User: The target is a PPOX class F420-dependent oxidoreductase from Amycolatopsis.

Target sequence: MAKNAPPRRLDDAALSDFLAGHTFGALATVKRDGRPHLSTVLYAWDPETREIRISTTEDRLKVKQLRNNPTASLYVSSADHWSFAVVEGTAELSEVTRTPEGERRLYITLKTDKLYGTALDIA

Starting nanobody, numbered sequentially along the chain: EVQLQASGGGLVQAGGSLRLSCAASGSITSIRAMAWYRQSPGKERELVAKSMVYATTYADSVKGRFTISNDAAKNTVDLQMNSLKPEDTAVYYCNAVVEVDTETDEGFEEVWGQGTQVTVSS

Folding the sequences together gives this model.
Amino acid sequence: MAKNAPPRRLDDAALSDFLAGHTFGALATVKRDGRPHLSTVLYAWDPETREIRISTTEDRLKVKQLRNNPTASLYVSSADHWSFAVVEGTAELSEVTRTPEGERRLYITLKTDKLYGTALDIA
Amino acid sequence: EVQLQASGGGLVQAGGSLRLSCAASGSITSIRAMAWYRQSPGKERELVAKSMVYATTYADSVKGRFTISNDAAKNTVDLQMNSLKPEDTAVYYCNAVVEVDTETDEGFEEVWGQGTQVTVSS
Repeated sequence: MAKNAPPRRLDDAALSDFLAGHTFGALATVKRDGRPHLSTVLYAWDPETREIRISTTEDRLKVKQLRNNPTASLYVSSADHWSFAVVEGTAELSEVTRTPEGERRLYITLKTDKLYGTALDIA
Repeated sequence: EVQLQASGGGLVQAGGSLRLSCAASGSITSIRAMAWYRQSPGKERELVAKSMVYATTYADSVKGRFTISNDAAKNTVDLQMNSLKPEDTAVYYCNAVVEVDTETDEGFEEVWGQGTQVTVSS
């Protein structure tokens, strides 16, 4: 078993690189009763704007919850679970558009309020 | 169900170019991302380039040399590989992320094409 260095806090540049290098995350939204709701999302990170963008359809629970409370967090983990990044932010919802297939889609843009995470460098 | 067919690999001299193509068929309207990965012997599969409607990502080692592009009319994603180096020698795999409906929120599945060999001679 390879010897591990102790976990270290990632700086902003490393956190941005980590987010850019991953595709899926767990989005936490807030239900009306205050309980967190979790859902798997496919996201994109824009390092210049420091925003997360998620495409979804208007009828999802996460969308209804964000219309009521725009507070959300995105958790992104490495495959081995020893490294992660978290985006805490405020969501904005685009206008709904209809695809040629008849879906009603929108973008969630999560604007970053706080970014944190740690890594464990395992060879 | 989505199926992917990769093509365009081969043998090329260093400094040369190749164009890989990945054609998607089946239930393609649910595809949300398409990507190229590669794997050299003894190494893990690595992302080369990824295309989403709202973002394109490249591995640092190929930035400026490789270009991913979509043709929605043909449901293909191509990888133009210029200035090839022996280090680019690998099996290249096409990948798609497909959105699936669940009871509450959407889910996702990955689909992989068969590999196509790229060999760059010195």

Reply: Every structure and effect here is a prediction, and none rests on binding measurements.

User: The first trial is Y54E+T104W. The binder's Y54, in CDR2, lies against target R53 and Y107, and its T104, in CDR3, against target L61. What happens?

Reply: The pair is predicted to be neutral, so the starting design remains the running best. Both new residues keep the old partners, and binder D105 gains hydrogen bonds to the target backbone at L61 and K62. Both positions seem to tolerate quite different side chains.

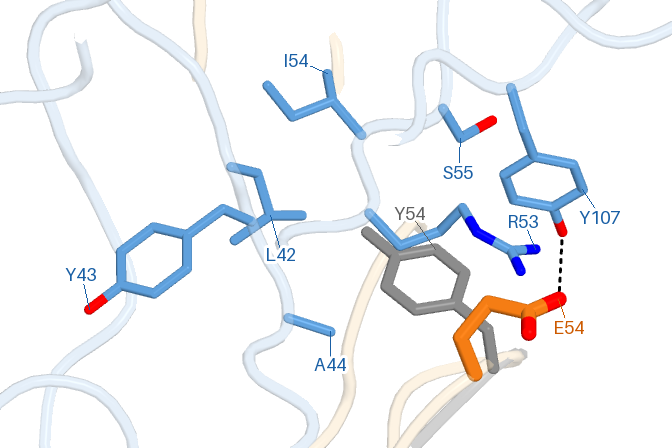
Y54E near target R53 and Y107, with the old side chain gray, the new one orange and target residues blue. Here and below, any dashes link polar atoms that lie close in one sampled model; the text counts only contacts that most of the models share.

User: Next is R32K+K50S+V97F+D101N. R32, in CDR1, forms a salt bridge with target E103 but sits near the like-charged R105. K50 grazes target H22 and T23, V97 rests on target F24 and L42, and D101 pairs with target R60.

Reply: Predicted binding is much weaker, and the complex cannot be placed reliably. Phenylalanine may crowd the hydrophobic patch that valine fits, though any of the substitutions could be responsible.

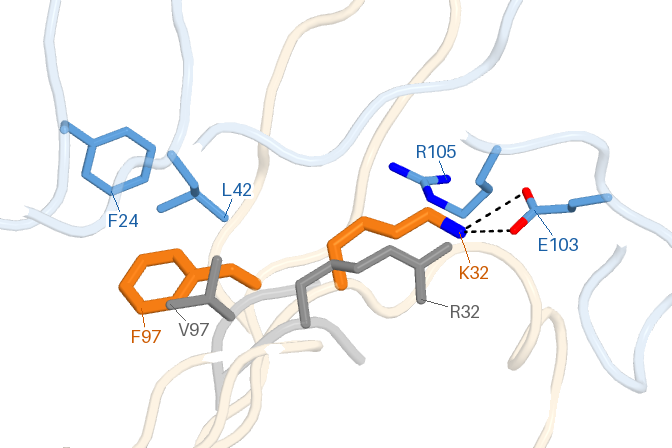
R32K and V97F with target F24, L42, E103 and R105.

User: What about R32L+E106D? R32 has its bridge to target E103, while E106, in CDR3, hydrogen-bonds to target T56 and forms salt bridges with R60 and K62.

Reply: This is predicted to be strongly deleterious, leaving no dependable binding mode. Leucine cannot form a salt bridge, whereas aspartate keeps the charge with less reach. Their effects cannot be separated here.

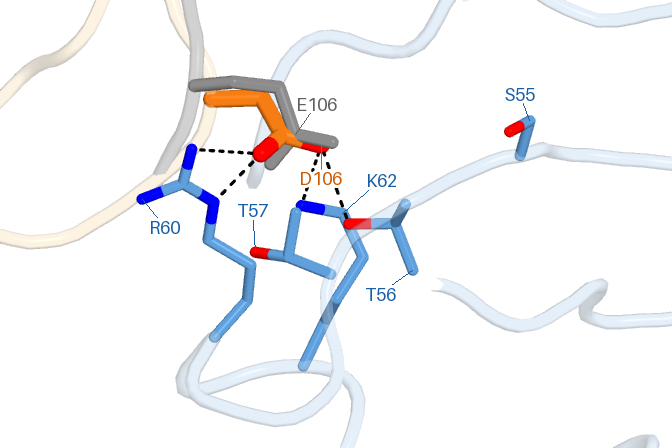
E106D beside target T56, R60 and K62.

User: And E106I+F108L? Besides that acid by target R60 and K62, it changes F108, which covers target F24, T40, V41 and L42.

Reply: The modelled interaction gets far weaker, and its geometry is uncertain. Plausibly, isoleucine leaves the basic residues without a partner and leucine fills the hydrophobic patch less well than a ring.

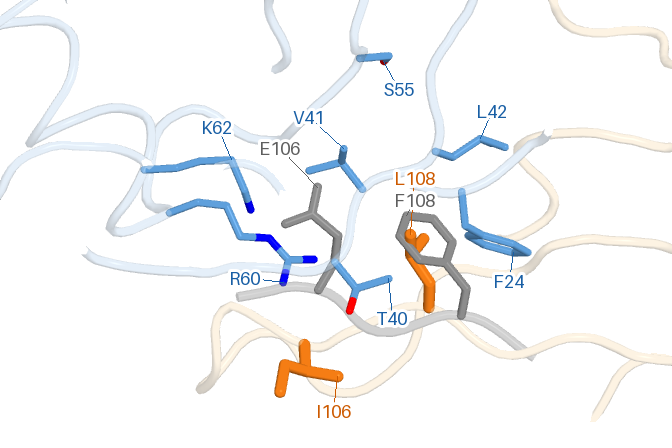
F108L and E106I with target F24, L42, R60 and K62.

User: Now Y54F+A55G+D105N+F108L. Y54 meets target R53 and Y107, A55 brushes target A44, and F108 sits on the F24 patch. D105 hydrogen-bonds to target H37, touches S39 and pairs with K62.

Reply: These are predicted to weaken binding greatly, with no trustworthy arrangement to inspect. Losing the charge at 105 or the ring at 108 could explain it.

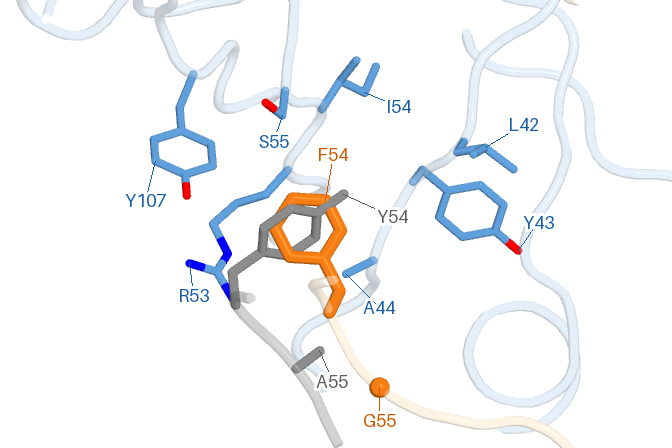
Y54F and A55G near target A44, R53 and Y107.

User: How does R32W+F108H fare, at the bridge to target E103 and the patch around target F24?

Reply: Predicted binding is again far weaker, and the binder's placement is unresolved. Tryptophan lacks arginine's charge, and histidine is probably too polar for a greasy surface.

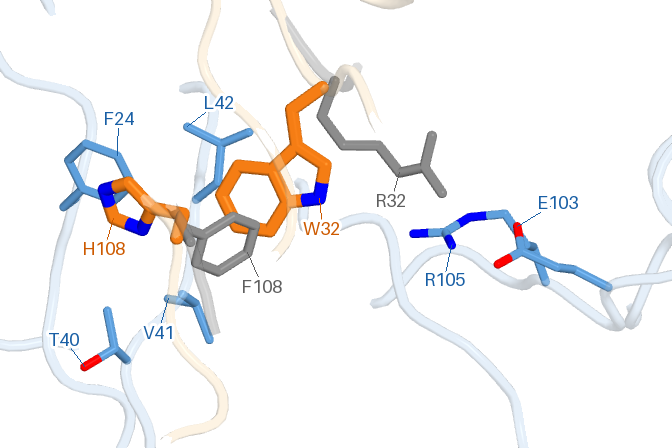
F108H and R32W, laid onto the earlier design's pose, with target F24, L42, E103 and R105.

User: Next, V53F+T104G. The binder's V53, in CDR2, only skims target Y107, and T104 leans on target L61.

Reply: This is predicted to be beneficial and becomes the running best. G104 makes a backbone-to-backbone hydrogen bond with target L61, and D105 gains one to the target's K62 backbone. F53 has no consistent contact in this model. Glycine may let the loop settle closer, but its contribution is not isolated.

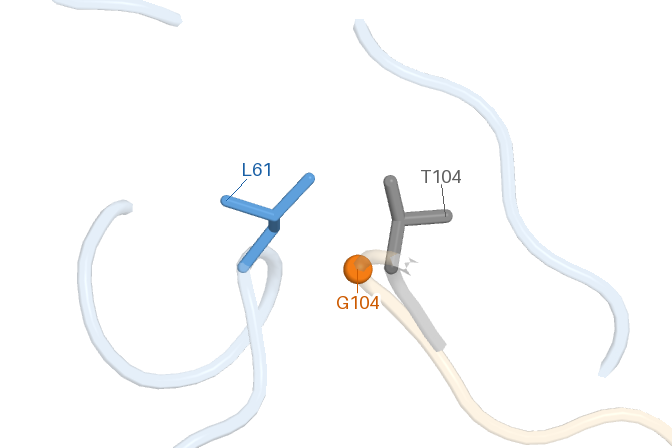
T104G next to target L61.

User: On that design, what does R32M+Y54M+G104A+F108L do? R32 pairs with target E103, Y54 touches target A44, R53 and Y107, G104 bonds to target L61, and F108 covers the F24 patch.

Reply: The set is predicted to be highly deleterious, and no reliable complex emerges. As in earlier losses, the charge at 32 and the ring at 108 are gone, so little can be inferred about the other positions.

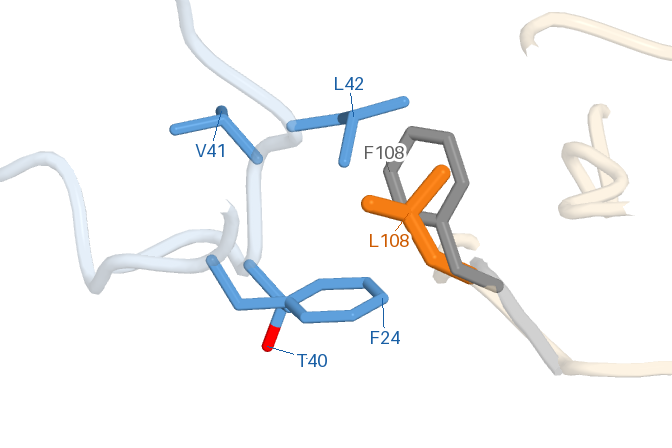
F108L over target F24, T40, V41 and L42.

User: Then A33G+Y54W+D105Y+E106L. A33 lightly touches target L42, and Y54 lies by target R53 and Y107. D105 and E106 both pair with target K62, and E106 with R60 too.

Reply: The modelled interaction gets much weaker, with no clear docking position. Replacing both acids with bulky, uncharged residues probably suits this basic region poorly.

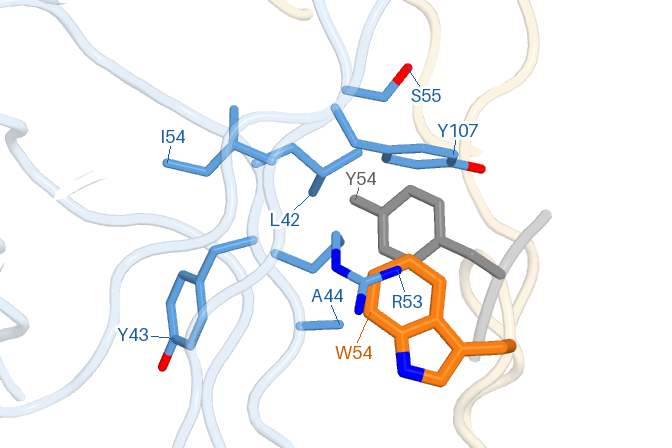
Y54W among target A44, R53 and Y107.

User: What of Y54G+D101N+E106N+F108N? Y54 contacts target A44, R53 and Y107, both acids pair with target R60, and F108 rests on the F24 patch.

Reply: Predicted binding is far weaker, and the structure is too uncertain to read. Asparagine offers neither a charge for target R60 and K62 nor a broad hydrophobic face, which may account for the loss.

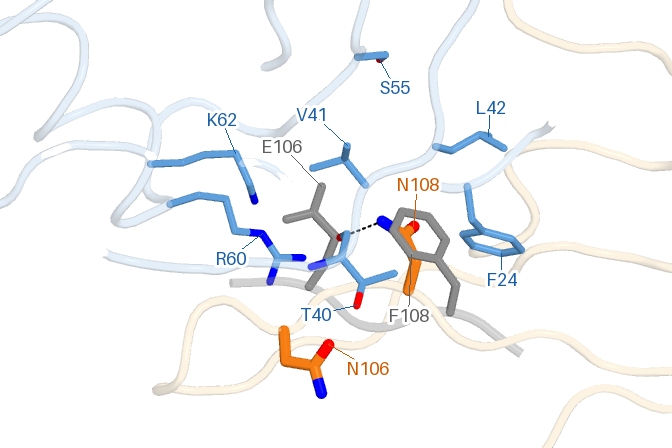
F108N and E106N with target F24, L42, R60 and K62.

User: Next is D101P+T102S in CDR3. D101 has its salt bridge to target R60, which T102 only brushes.

Reply: The pair is predicted to strengthen binding and is carried forward as the running best. P101 makes no lasting contact, and S102 still just brushes R60, so the bridge from 101 appears dispensable. Proline might stiffen the loop favorably, but the contacts do not explain the gain.

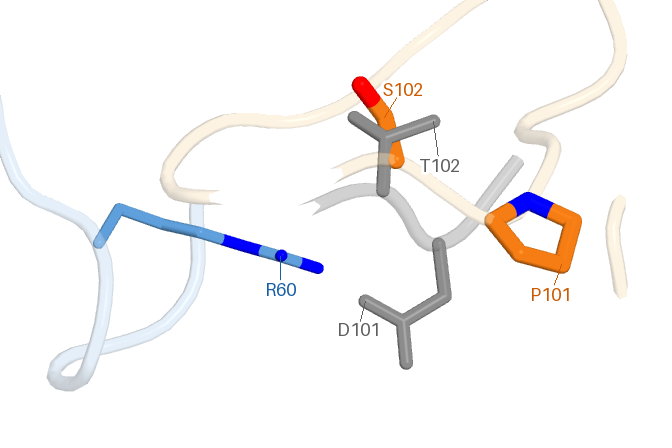
T102S and D101P near target R60.

User: And Y54S+E99K? Y54 now hydrogen-bonds to the target backbone at R53 and S55 and rests on Y107. E99 pairs with target R60 and R105, though it is near E103.

Reply: This is predicted to be severely deleterious, with no credible placement of the binder. A lysine facing those arginines would turn attraction into repulsion, although losing the tyrosine may also contribute.

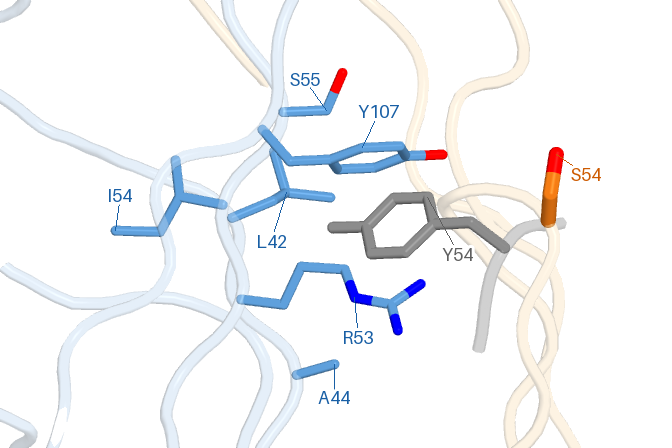
Y54S near target R53, S55 and Y107.

User: Now T57G+D105P+E106G+F108Y. T57 skims target A20 and W45. D105 engages target H37, S39, L61 and K62, E106 engages target T56, R60 and K62, and F108 covers the F24 patch.

Reply: The modelled interaction gets far weaker. P105 and G106 make only glancing contacts, and G57 just reaches target A20. Y108 keeps target F24, V41 and L42 but loses T40. Binder F53 picks up target S55, while the hydrogen bonds from G104 to target L61 and K50 to target Y43 disappear. Removing both acids probably loosens the whole loop.

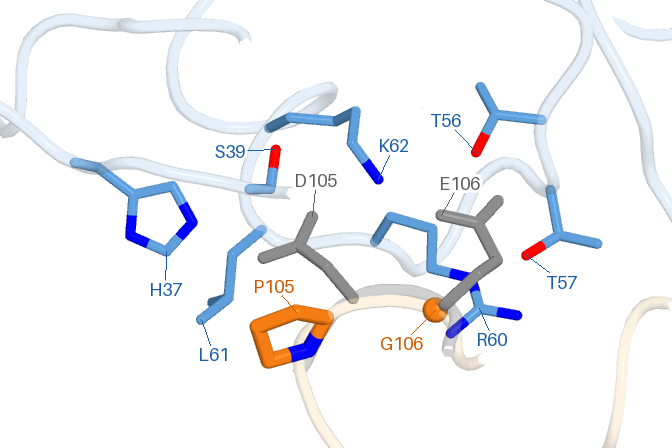
D105P and E106G with target H37, T56, R60 and K62.

User: What about M52A+A55I+D105E+E106D? M52 lies on target L42, Y43 and A44, and A55 grazes target A44. The acids hold target H37, T56, R60 and K62.

Reply: Predicted binding is stronger, making this the running best. A52 only grazes target A44, but I55 spreads over target A44, W45, D46 and R53. Binder F53 now reaches target L42 and Y43, A33 meets target L42, and Y54 lets go of target R53.

E105 keeps target H37, S39 and K62, though not the backbone bonds, and D106 retains all of glutamate's partners. Shrinking 52 may make room for its hydrophobic neighbors, but no substitution is tested alone. Aspartate's fit here points toward R32L as the problem in R32L+E106D.

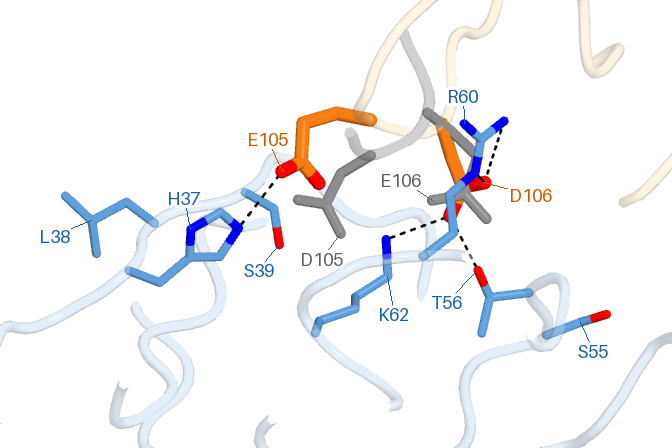
D105E and E106D with target H37, S39, T56, R60 and K62.

User: Next, R32V+Y54D+T57M+E105L. R32 touches target L42 and pairs with E103, Y54 skims target R53 and Y107, T57 rests on target A20, and E105 holds target H37, S39 and K62.

Reply: These are predicted to weaken binding substantially, and the binder shifts position. V32 only brushes target L42, D54 hydrogen-bonds to target Y107, M57 meets target P47, and L105 moves to target T40. Binder K50 gains hydrogen bonds to target A20 and T23, but these seem not to compensate for the lost salt bridges.

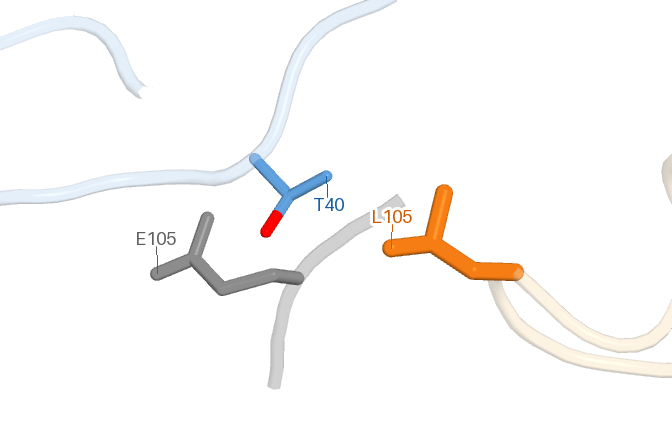
E105L near target T40, with the old binder laid onto the new pose.

User: How about T29S+Y54G? T29, in CDR1, rests against target E101, and Y54 has just its light contact with target R53 and Y107.

Reply: This is predicted to be neutral, so the running best stands. S29 hydrogen-bonds to target E101, and G54 has no persistent contact. The tyrosine seems to add little in this background.

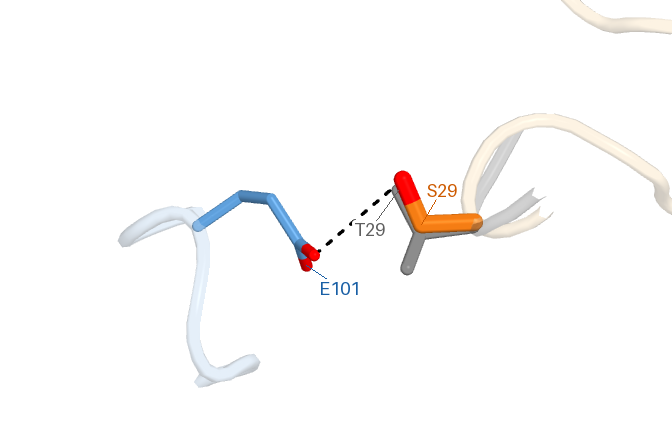
T29S beside target E101.

User: And M34R+Y54G+T57N+G107V? The binder's M34 and G107 have no regular target contact, Y54 skims target R53 and Y107, and T57 sits on target A20.

Reply: The combination is predicted to be beneficial and becomes the running best. N57 stays on target A20 and adds a hydrogen bond to the W45 backbone. Binder K50 gains one to the target's A20 backbone, while E105 loses target S39. G54 only grazes target R53, and R34 and V107 make no consistent contact. The new hydrogen bonds are a plausible cause, though indirect effects on loop shape remain possible.

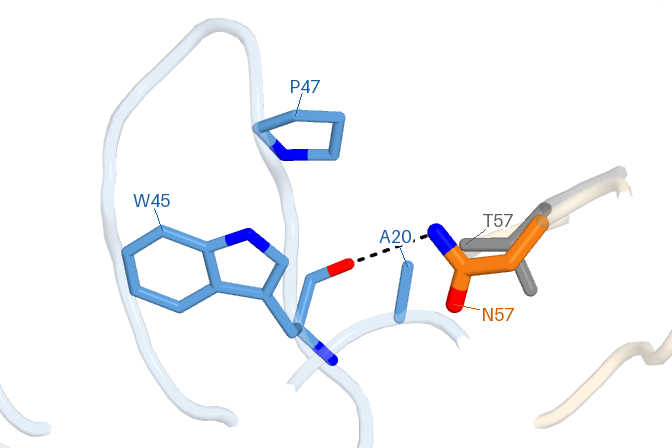
T57N with target A20, W45 and P47.

User: Which design is best overall?

Reply: This last one, with much stronger predicted binding than the start and a confidently modelled interface. It carries M34R+M52A+V53F+Y54G+A55I+T57N+D101P+T102S+T104G+D105E+E106D+G107V.

Final sequence: EVQLQASGGGLVQAGGSLRLSCAASGSITSIRARAWYRQSPGKERELVAKSAFGITNYADSVKGRFTISNDAAKNTVDLQMNSLKPEDTAVYYCNAVVEVPSEGEDVFEEVWGQGTQVTVSS

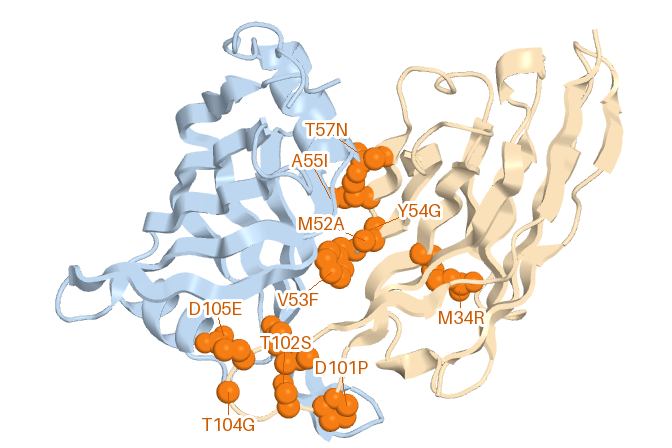
The final complex, with the target pale blue, the binder pale orange and side chains that differ from the start as orange spheres.

User: What does this target want from a binder?

Reply: The predictions favor a hydrophobic center with matched charges around it. Binder V97 and F108 cover target F24 and L42, while F53 and I55 lie along the target strands at L42 to D46 and R53 to S55. Small residues suit 52 and 104, and 54 needs no ring in the later designs. K50 and N57 supply polar groups for the target backbone at A20, H22 and W45.

Acids are favored at 106, facing target T56, R60 and K62, at 105, beside target H37, and at 99, facing target R105. R32 complements target E103.

The predictions argue against replacing R32 or F108, enlarging V97, or removing the negative charge at 99, 105 or 106. Every trial doing so is predicted to bind far more weakly, although each also changes other positions, so these individual roles remain inferences.